# Side-chain substitutions in a minibinder for an ArsR-type protein

The target is an HTH ArsR-type domain-containing protein from Candidatus Solincola, possibly a single domain of it: MIGNPCGVNEGTDTECPGDRLLHLPDIDEQALAAAADTHKALSDETRLKILAYLQGGELCVCEIVEALGKPQSTVSHHLFLLQNAGLIRSRKQGRWIMYSINDEVFDQRSVFLGGAVS

The starting binder has 69 residues: SWRELFEKMSKEQLDALVFAIMGNREIGREQFKKAGGEVELFEKIIEAMEEDKEIVMEMFDVLMEKFPQ

Backbone model:
């Protein structure tokens, strides 16, 4: 049985449950695609650092650049990727753009970052 | 074509486009004009970027290649 974990036509009490498909969860394909995009945006150490910094509060581009020690264009690129994935929001404050965590996404506690920053 | 356009721009013009797409179009427009850019061109670029995010990615590629600091 080891070489055939889901065998067919075995004639024993130990059958592959042919009705297991009736117990599978329904999948929301749109939500699944959004989750995949989120994980792609999270798959970068610099972007994870940005998110960790923003868990402590709203920051402007210059503060993020200073904290990371990276060129502003590189930081803006990461911020665009995070914003496009819906992970952060921006707002105007005078002539500056302030960034913050999108609480709606992170309130679900899908949280590798919640454990990393407490 | 978009890449060729961005490659001809100054850092100041590219930075203004970044401001515009990151949520302050009015400041971006002002900065683009101050950097010697034409407002009609600015509007065409921003409208194209709103319709096709790959154009934004091309702009960032150029910005980071030309001005890596």
């Amino acid at each position: 049985m080891i070489g055939n974990p889901c065998g067919v036509n075995e004639g024993t009490d130990t059958e592959c449950p042919g009705d297991r498909l009736l117990h599978l969860p329904d999948i929301d394909e749109q939500a699944l695609a959004a989750a995949a995009d989120t994980h792609k945006a999270l798959s970068d150490e610099t972007r994870l650092k940005i998110l960790a910094y923003l868990q402590g509060g709203e920051l402007c581009v210059c503060e993020i650049v200073e904290a990371l020690g990276k060129p502003q264009s590189t930081v803006s690129h990461h911020l665009f990727l995070l914003q496009n994935a819906g992970l952060i929001r921006s707002r105007k404050q005078g002539r500056w753009i302030m960034y913050s965590i999108n609480d709606e996404v992170f309130d679900q506690r899908s949280v590798f970052l919640g454990g990393a920053v407490s | 074509s978009w890449r060729e356009l961005f490659e001809k721009m100054s850092k100041e013009q590219l930075d203004a486009l970044v401001f515009a797409i990151m949520g302050n179009r009015e400041i971006g427009r002002e900065q683009f004009k101050k950097a010697g850019g034409e407002v009609e061109l600015f509007e065409k670029i921003i409208e194209a970027m709103e319709e096709d995010k790959e154009i934004v990615m091309e702009m960032f590629d150029v910005l980071m290649e030309k001005f890596p600091q």

The site spans the target helix carrying Ser73, Ser76, His77 and Phe80, and a neighboring strand and loop carrying Arg95, Ile97 and Tyr99. Binder helix 5 lies against that helix, with Phe60 on Ser76, His77 and Phe80. From helix 2, Met22 reaches the target's Leu79, Phe80 and Tyr99, while Glu26 and Glu30 in helix 3 form salt bridges to its Lys92 and Arg95, respectively.

All structures and outcomes here are inferred from computer predictions, not measured. Each trial makes one substitution in the parent sequence, the best binder so far.

## Trial 1: Gln69 to His

Gln69 to His likely leaves complex formation about as favorable as before. At the binder's C-terminus, glutamine only grazes the target's Pro71, and histidine does the same. With no new interaction to show for the swap, the parent sequence stays.

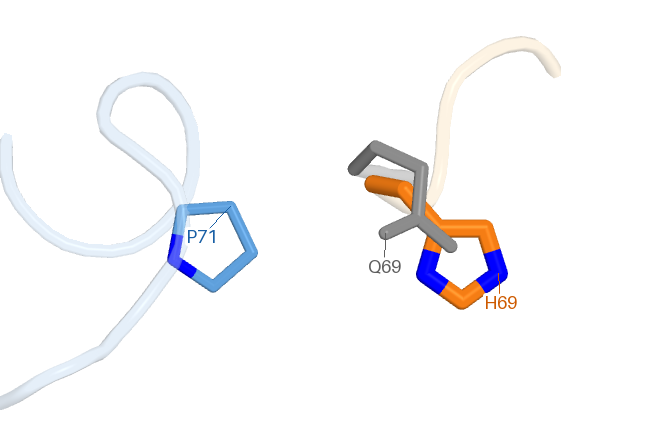
Gln69 to His beside target Pro71, with the old side chain in gray, the new one in orange and target residues in blue. Dashes in these pictures mark polar contacts in a single prediction; the text goes by what most predictions agree on, which may be fewer bonds.

## Trial 2: Gln69 to Tyr

Should Gln69 to Tyr be adopted, the target is predicted to be held much more tightly. Where glutamine skims Pro71, tyrosine rests on the target's Thr74, and the binder shifts. Binder Leu63 leaves Ser73, but Asp15 gains a hydrogen bond to that serine, and Phe19 settles onto target Val61 and Cys62. The benefit may therefore come from reseating helix 2 as much as from the ring itself. Tyr69 joins the parent sequence.

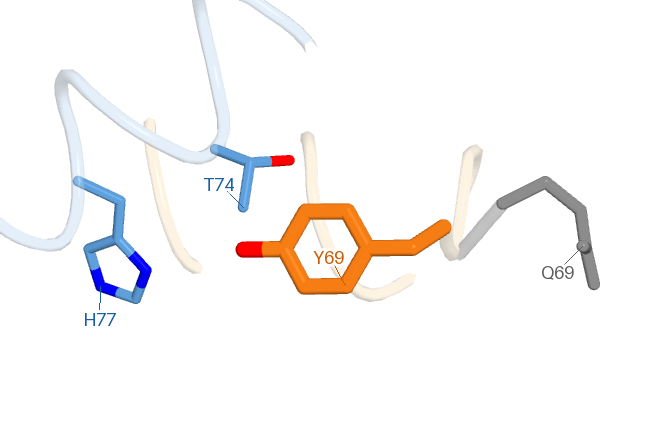
Gln69 to Tyr with target Thr74 and His77, the old binder superimposed on the new pose.

## Trial 3: Tyr69 to Phe

Compared with the parent sequence, the Tyr69 to Phe variant has far poorer predicted binding. Phenylalanine gives up target Thr74 and finds no stable partner. The binder moves again, returning Leu63 to Ser73 and undoing the new contacts of Asp15 and Phe19. Only a hydroxyl has been removed, which suggests that this group helps hold the pose. Tyr69 is kept.

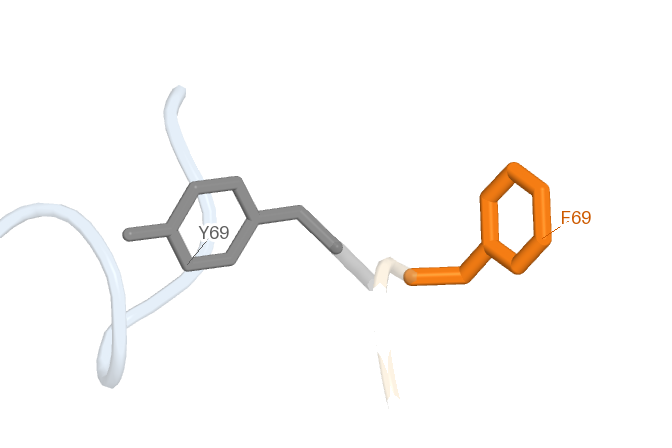
Tyr69 to Phe, the old binder superimposed on the new pose, with no target residue near enough to draw.

## Trial 4: Ile27 to Tyr

Ile27 to Tyr likely disfavors complex formation strongly. In the parent sequence, this helix 3 isoleucine leans on the target's Trp96. The variant cannot be placed reliably on the target, so crowding by the larger ring is only a possible explanation. Ile27 stays.

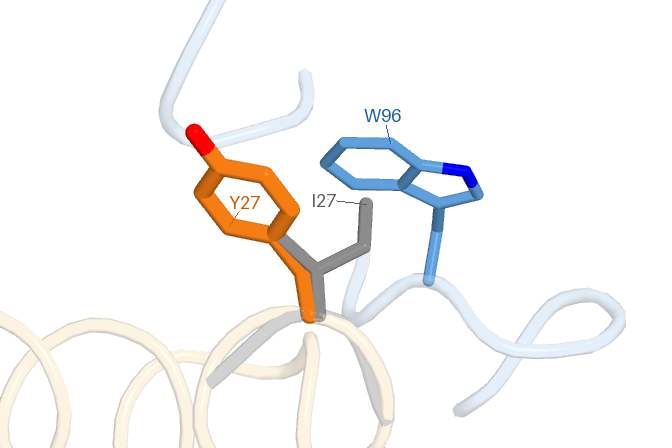
Ile27 to Tyr near target Trp96, the variant overlaid on the parent's pose.

## Trial 5: Met22 to Leu

With Met22 changed to Leu, expect a much weaker hold on the target. Methionine extends from helix 2 among target Ser76, Leu79, Phe80 and Tyr99, and its backbone hydrogen-bonds to Tyr99. Leucine retains only Ser76 and Phe80, and the backbone bond switches to Ser90. The binder slides, making some new contacts but pulling Asp15 off Ser73 and Phe19 off Val61 and Cys62. A branched side chain apparently cannot match methionine's flexible reach, and Met22 is retained.

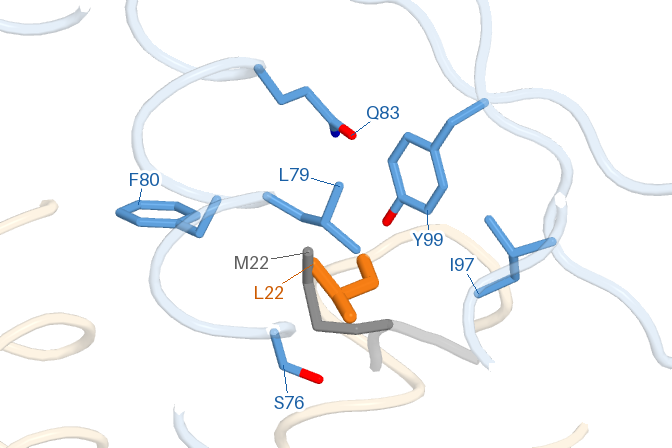
Met22 to Leu among target Ser76, Leu79, Phe80, Gln83, Ile97 and Tyr99.

## Trial 6: Met64 to Tyr

The Met64 to Tyr variant is predicted to bind worse than the parent sequence. Methionine in helix 5 lies against the target's His77, whereas tyrosine makes no lasting contact. The rigid ring may be unable to follow the histidine's surface as a flexible chain can. Met64 stays.

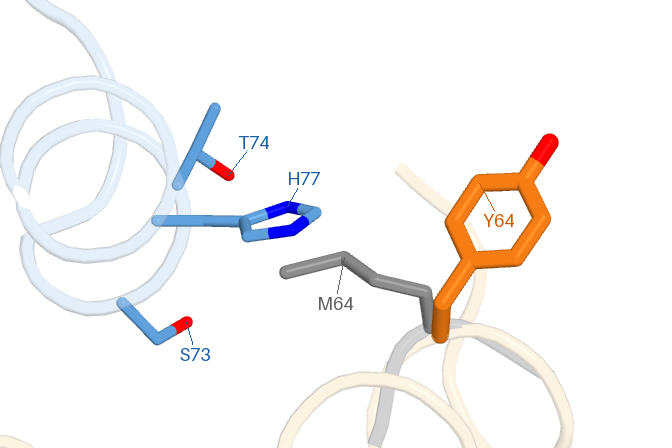
Met64 to Tyr near target Ser73, Thr74 and His77.

## Trial 7: Phe60 to Tyr

Phe60 to Tyr likely makes complex formation far less favorable. The phenylalanine in helix 5 sits against target Ser76, His77 and Phe80, and with tyrosine the model finds no dependable binding arrangement. A hydroxyl needs both room and a hydrogen-bond partner, and this spot may lack either. The substitution is dropped.

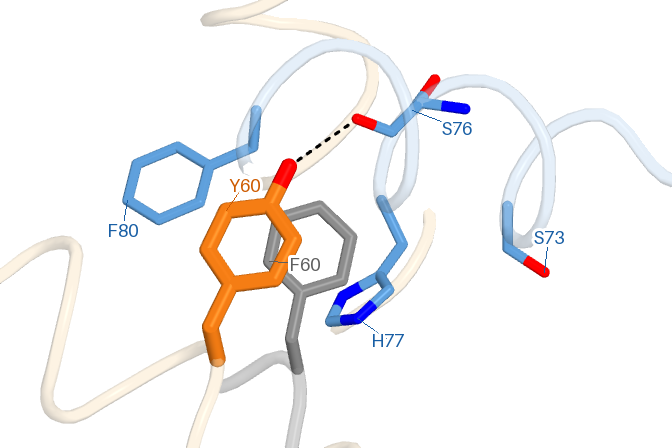
Phe60 to Tyr with target Ser73, Ser76, His77 and Phe80.

## Trial 8: Met22 to Val

Should Met22 become Val, the predicted grip on the target loosens greatly. Valine preserves the backbone bond to target Tyr99 and touches Val61 and Ser76, but no longer lies against Leu79, Phe80 or Tyr99. Binder Asp15 also loses its bond to Ser73. As with leucine, being hydrophobic seems insufficient without methionine's length, so Met22 remains.

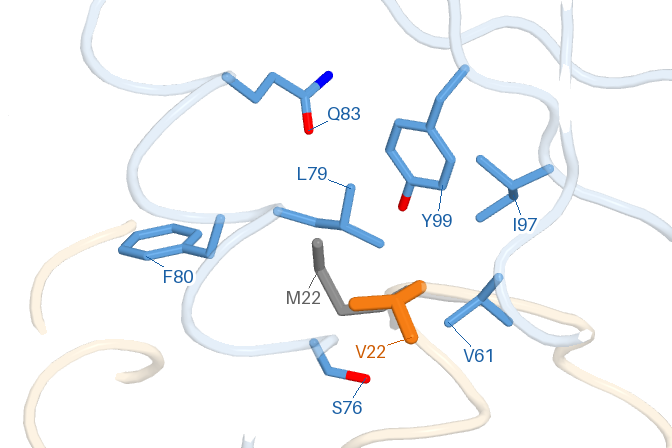
Met22 to Val among target Val61, Ser76, Leu79, Phe80, Gln83, Ile97 and Tyr99.

## Trial 9: Met64 to Asp

Set against the parent sequence, Met64 to Asp gives much worse computed binding. Methionine covers the target's His77, while the variant yields no trustworthy pose to inspect. A short, charged side chain is plausibly a poor replacement for that nonpolar contact. The parent sequence is unchanged.

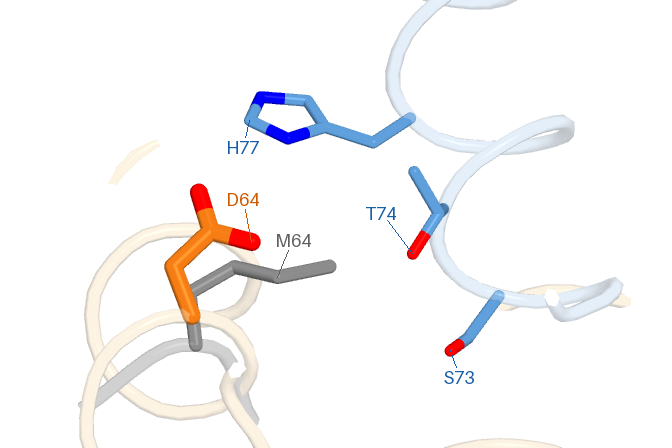
Met64 to Asp near target Ser73, Thr74 and His77.

## Trial 10: Glu26 to Gln

Glu26 to Gln likely works strongly against complex formation. In the parent sequence, this helix 3 glutamate lies along the target's Arg95 and forms a salt bridge with it. Glutamine has a similar shape but no charge, so lost electrostatic attraction is a reasonable guess, though the variant's placement is too uncertain to confirm it. Glu26 is kept.

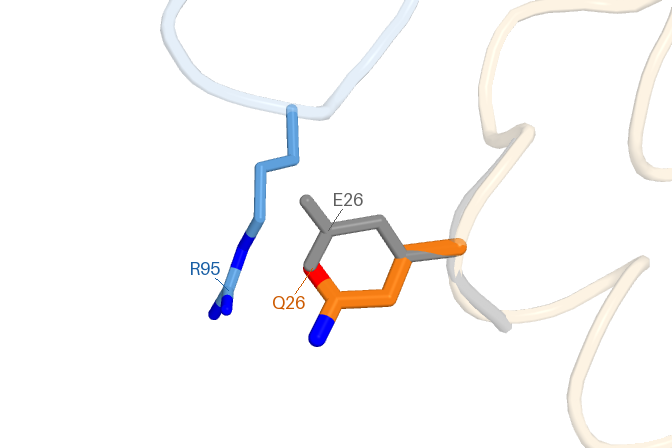
Glu26 to Gln beside target Arg95, the variant overlaid on the parent's pose.

## Trial 11: Phe60 to Trp

If Phe60 is replaced by Trp, the target is expected to be held far more weakly. Tryptophan keeps target His77 and Phe80 but trades Ser76 for Leu81. In helix 2, Asp15 moves its hydrogen bond from Ser73 to His77, and Phe19 loses Cys62 and Trp96. Taken with the tyrosine result, this suggests a space that fits phenylalanine and little more. Phe60 stays.

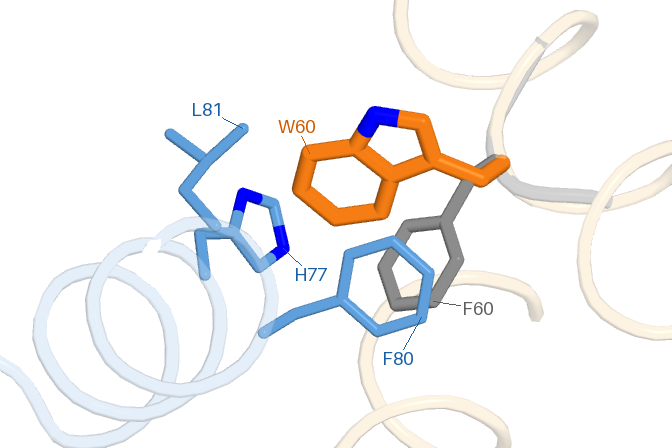
Phe60 to Trp with target His77, Phe80 and Leu81, the old binder superimposed on the new pose.

## Trial 12: Asp15 to Ser

The Asp15 to Ser variant falls far below the parent sequence in predicted binding. Aspartate in helix 2 hydrogen-bonds to the target's Ser73, but serine has no consistent contact, and the distant salt bridge from binder Glu26 to Arg95 also disappears. Serine is polar, yet it probably lacks the reach and accepting strength of a carboxylate. Asp15 is retained.

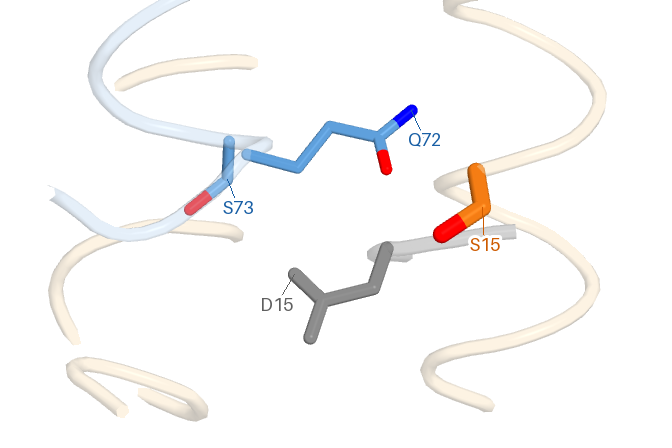
Asp15 to Ser near target Gln72 and Ser73.

## Trial 13: Gly23 to Glu

Gly23 to Glu likely impairs complex formation severely. Glycine, at the end of helix 2, makes a backbone-to-backbone hydrogen bond with the target's Ile97. Glutamate keeps it, adds packing on Val61 and Trp96, and hydrogen-bonds to Gln72 and the Cys62 backbone. However, binder Phe19 loses Val61 and Cys62, and Asp15 loses Ser73. The new side chain appears to compete for the surface Phe19 uses, showing how added contacts can displace more valuable ones. Gly23 stays.

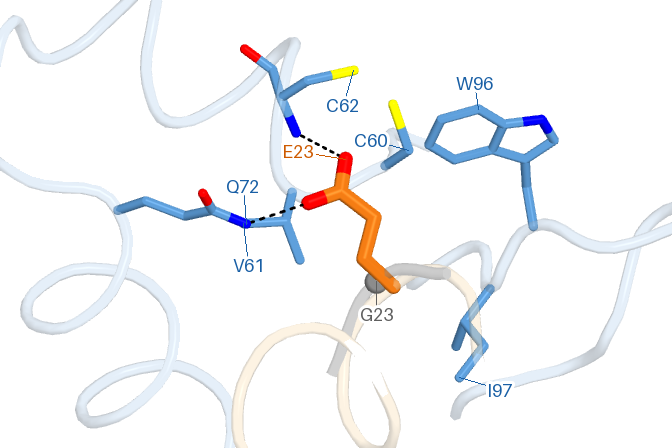
Gly23 to Glu among target Cys60, Val61, Cys62, Gln72, Trp96 and Ile97.

## Trial 14: Val18 to Ser

Should Val18 to Ser be adopted, the target is predicted to be held more tightly. Valine in helix 2 only brushes target Gln72, Ser73 and Ser76. Serine hydrogen-bonds to Gln72, and the backbone of binder Phe19 gains a bond to it too. A small hydroxyl seems better matched to this polar patch than a nonpolar branch. The gain comes despite losing the salt bridge between Glu26 and target Arg95, so that bridge alone may not explain the preference for glutamate. Ser18 joins Tyr69 in the parent sequence.

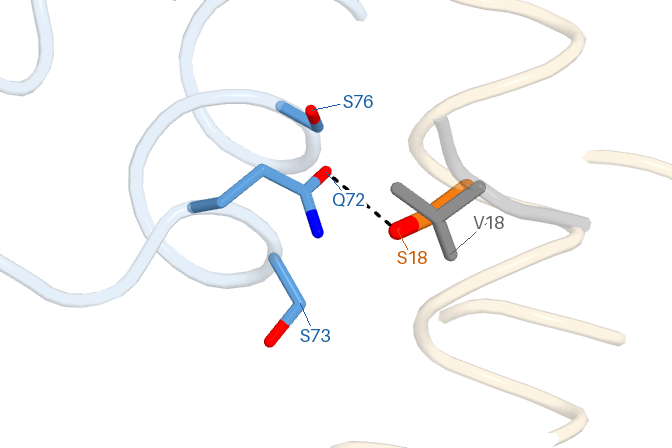
Val18 to Ser with target Gln72, Ser73 and Ser76.

## Trial 15: Asn24 to Tyr

Judged against the updated parent sequence, Asn24 to Tyr has far weaker modelled binding. Asparagine sits in the loop between helices 2 and 3, against target Arg95 and Trp96. The variant has no convincing pose, so the contacts cannot say whether the ring crowds the target or disturbs the loop. Asn24 remains.

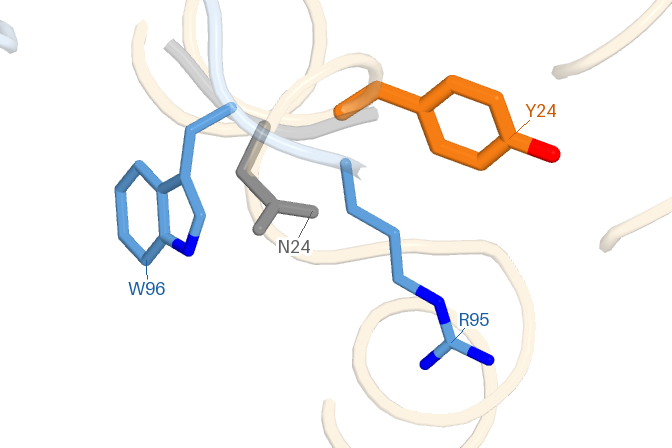
Asn24 to Tyr near target Arg95 and Trp96, the variant overlaid on the parent's pose.

## Trial 16: Asn24 to Ile

Asn24 to Ile likely disfavors complex formation by a wide margin. Again, replacing the asparagine beside target Arg95 and Trp96 leaves the binder's position unresolved. Asparagine tolerates turn conformations that suit isoleucine and tyrosine less well, so loop geometry could account for both results. The substitution is not kept.

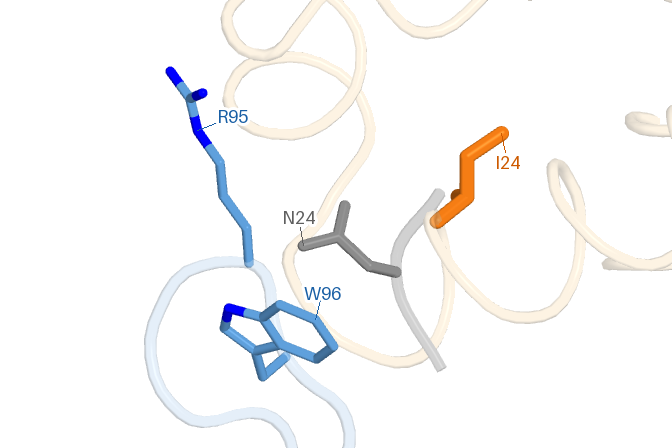
Asn24 to Ile near target Arg95 and Trp96, the variant overlaid on the parent's pose.

## Trial 17: Asp15 to Thr

With Thr in place of Asp15, a weaker hold on the target is expected. Aspartate now bonds to target Gln72 through its backbone as well as to Ser73. Threonine merely skims both, and the bond from binder Phe19's backbone to Gln72 is lost. Like serine, it seems unable to stand in for the carboxylate. Asp15 stays.

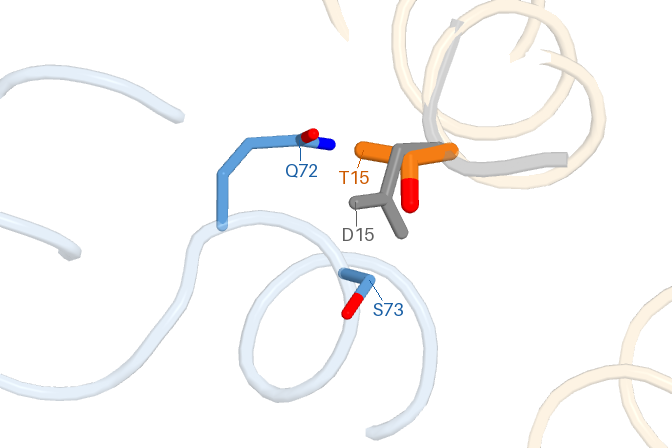
Asp15 to Thr near target Gln72 and Ser73.

## Trial 18: Val56 to Ala

The Val56 to Ala variant roughly matches the parent sequence in predicted binding. Alanine in helix 5 still touches the target's Phe80, as valine does, which suggests the extra methyl groups add little. Binder Lys53 loses Phe80 and Tyr69 loses Thr74, without an evident cost. With no clear gain, Val56 is kept.

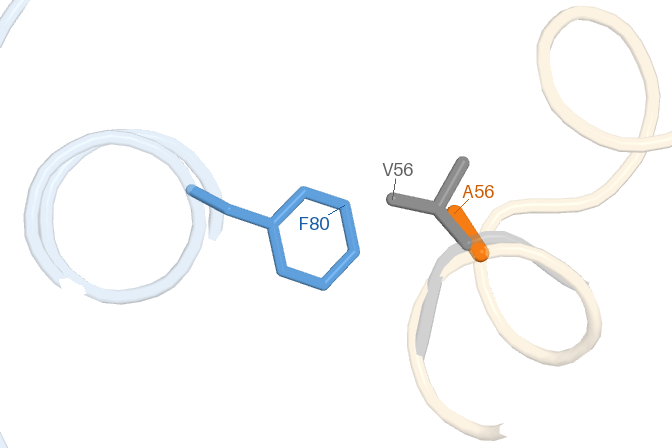
Val56 to Ala beside target Phe80.

## Trial 19: Met64 to Asp with Ser18 present

Met64 to Asp likely disfavors complex formation in this parent sequence too, though less sharply than in trial 9. Aspartate makes only glancing contact with the target's His77, where methionine packs against it. Neither aspartate nor tyrosine reproduces that contact, supporting a role for a long, flexible, nonpolar chain. Met64 stays.

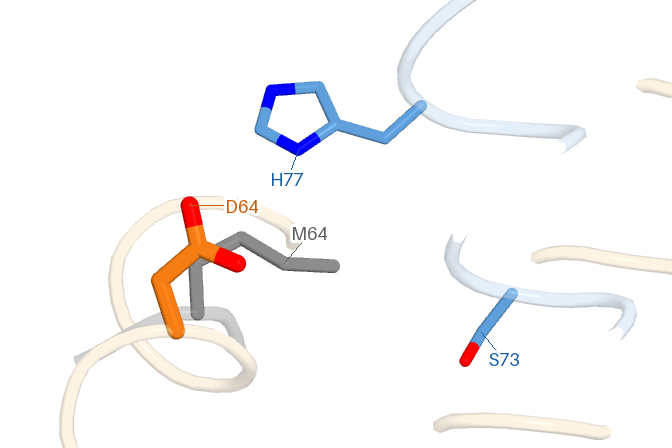
Met64 to Asp near target Ser73 and His77.

## The resulting binder

The best design carries Gln69 to Tyr and Val18 to Ser. Its interface is modelled with confidence, and its predicted binding is far better than the starting binder's.

Final sequence: SWRELFEKMSKEQLDALSFAIMGNREIGREQFKKAGGEVELFEKIIEAMEEDKEIVMEMFDVLMEKFPY

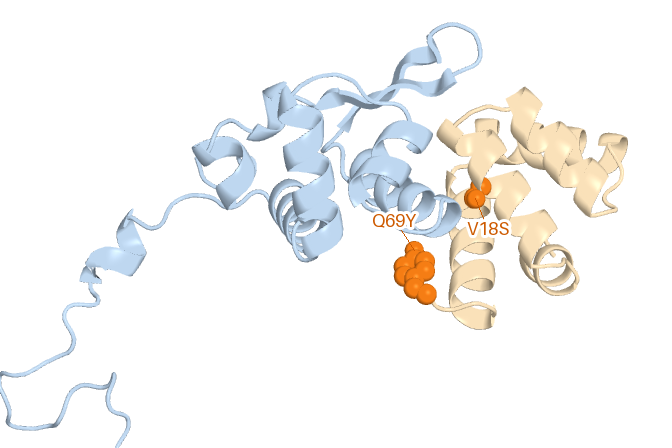
The final complex, with the target in pale blue, the binder in pale orange and side chains that differ from the start as orange spheres.

## What this target wants from a binder

The predictions favor polar partners for the target's Gln72 and Ser73: a carboxylate at binder position 15 and a small hydroxyl at 18. They also favor tyrosine at 69, which in the final model rests on target Thr74 and hydrogen-bonds to His77, an interaction phenylalanine's side chain cannot make.

Along the target's Ser76, His77, Leu79 and Phe80, shape seems to matter as much as hydrophobicity. The preferred binder residues are flexible methionines at 22 and 64 and an unmodified phenyl ring at 60, while position 56 tolerates alanine. Near the target's Arg95, Trp96 and Ile97, the models favor keeping Gly23, Asn24, a negative charge at 26 and Ile27.

By these predictions, avoid branching at 22, extra bulk at 23, 27 or 60, tyrosine or isoleucine at 24, and aspartate or tyrosine at 64. Watch the neighbors of each substitution as well: several of the largest predicted losses coincide with binder Asp15 losing its bond to Ser73 and Phe19 leaving the patch around Val61 and Cys62.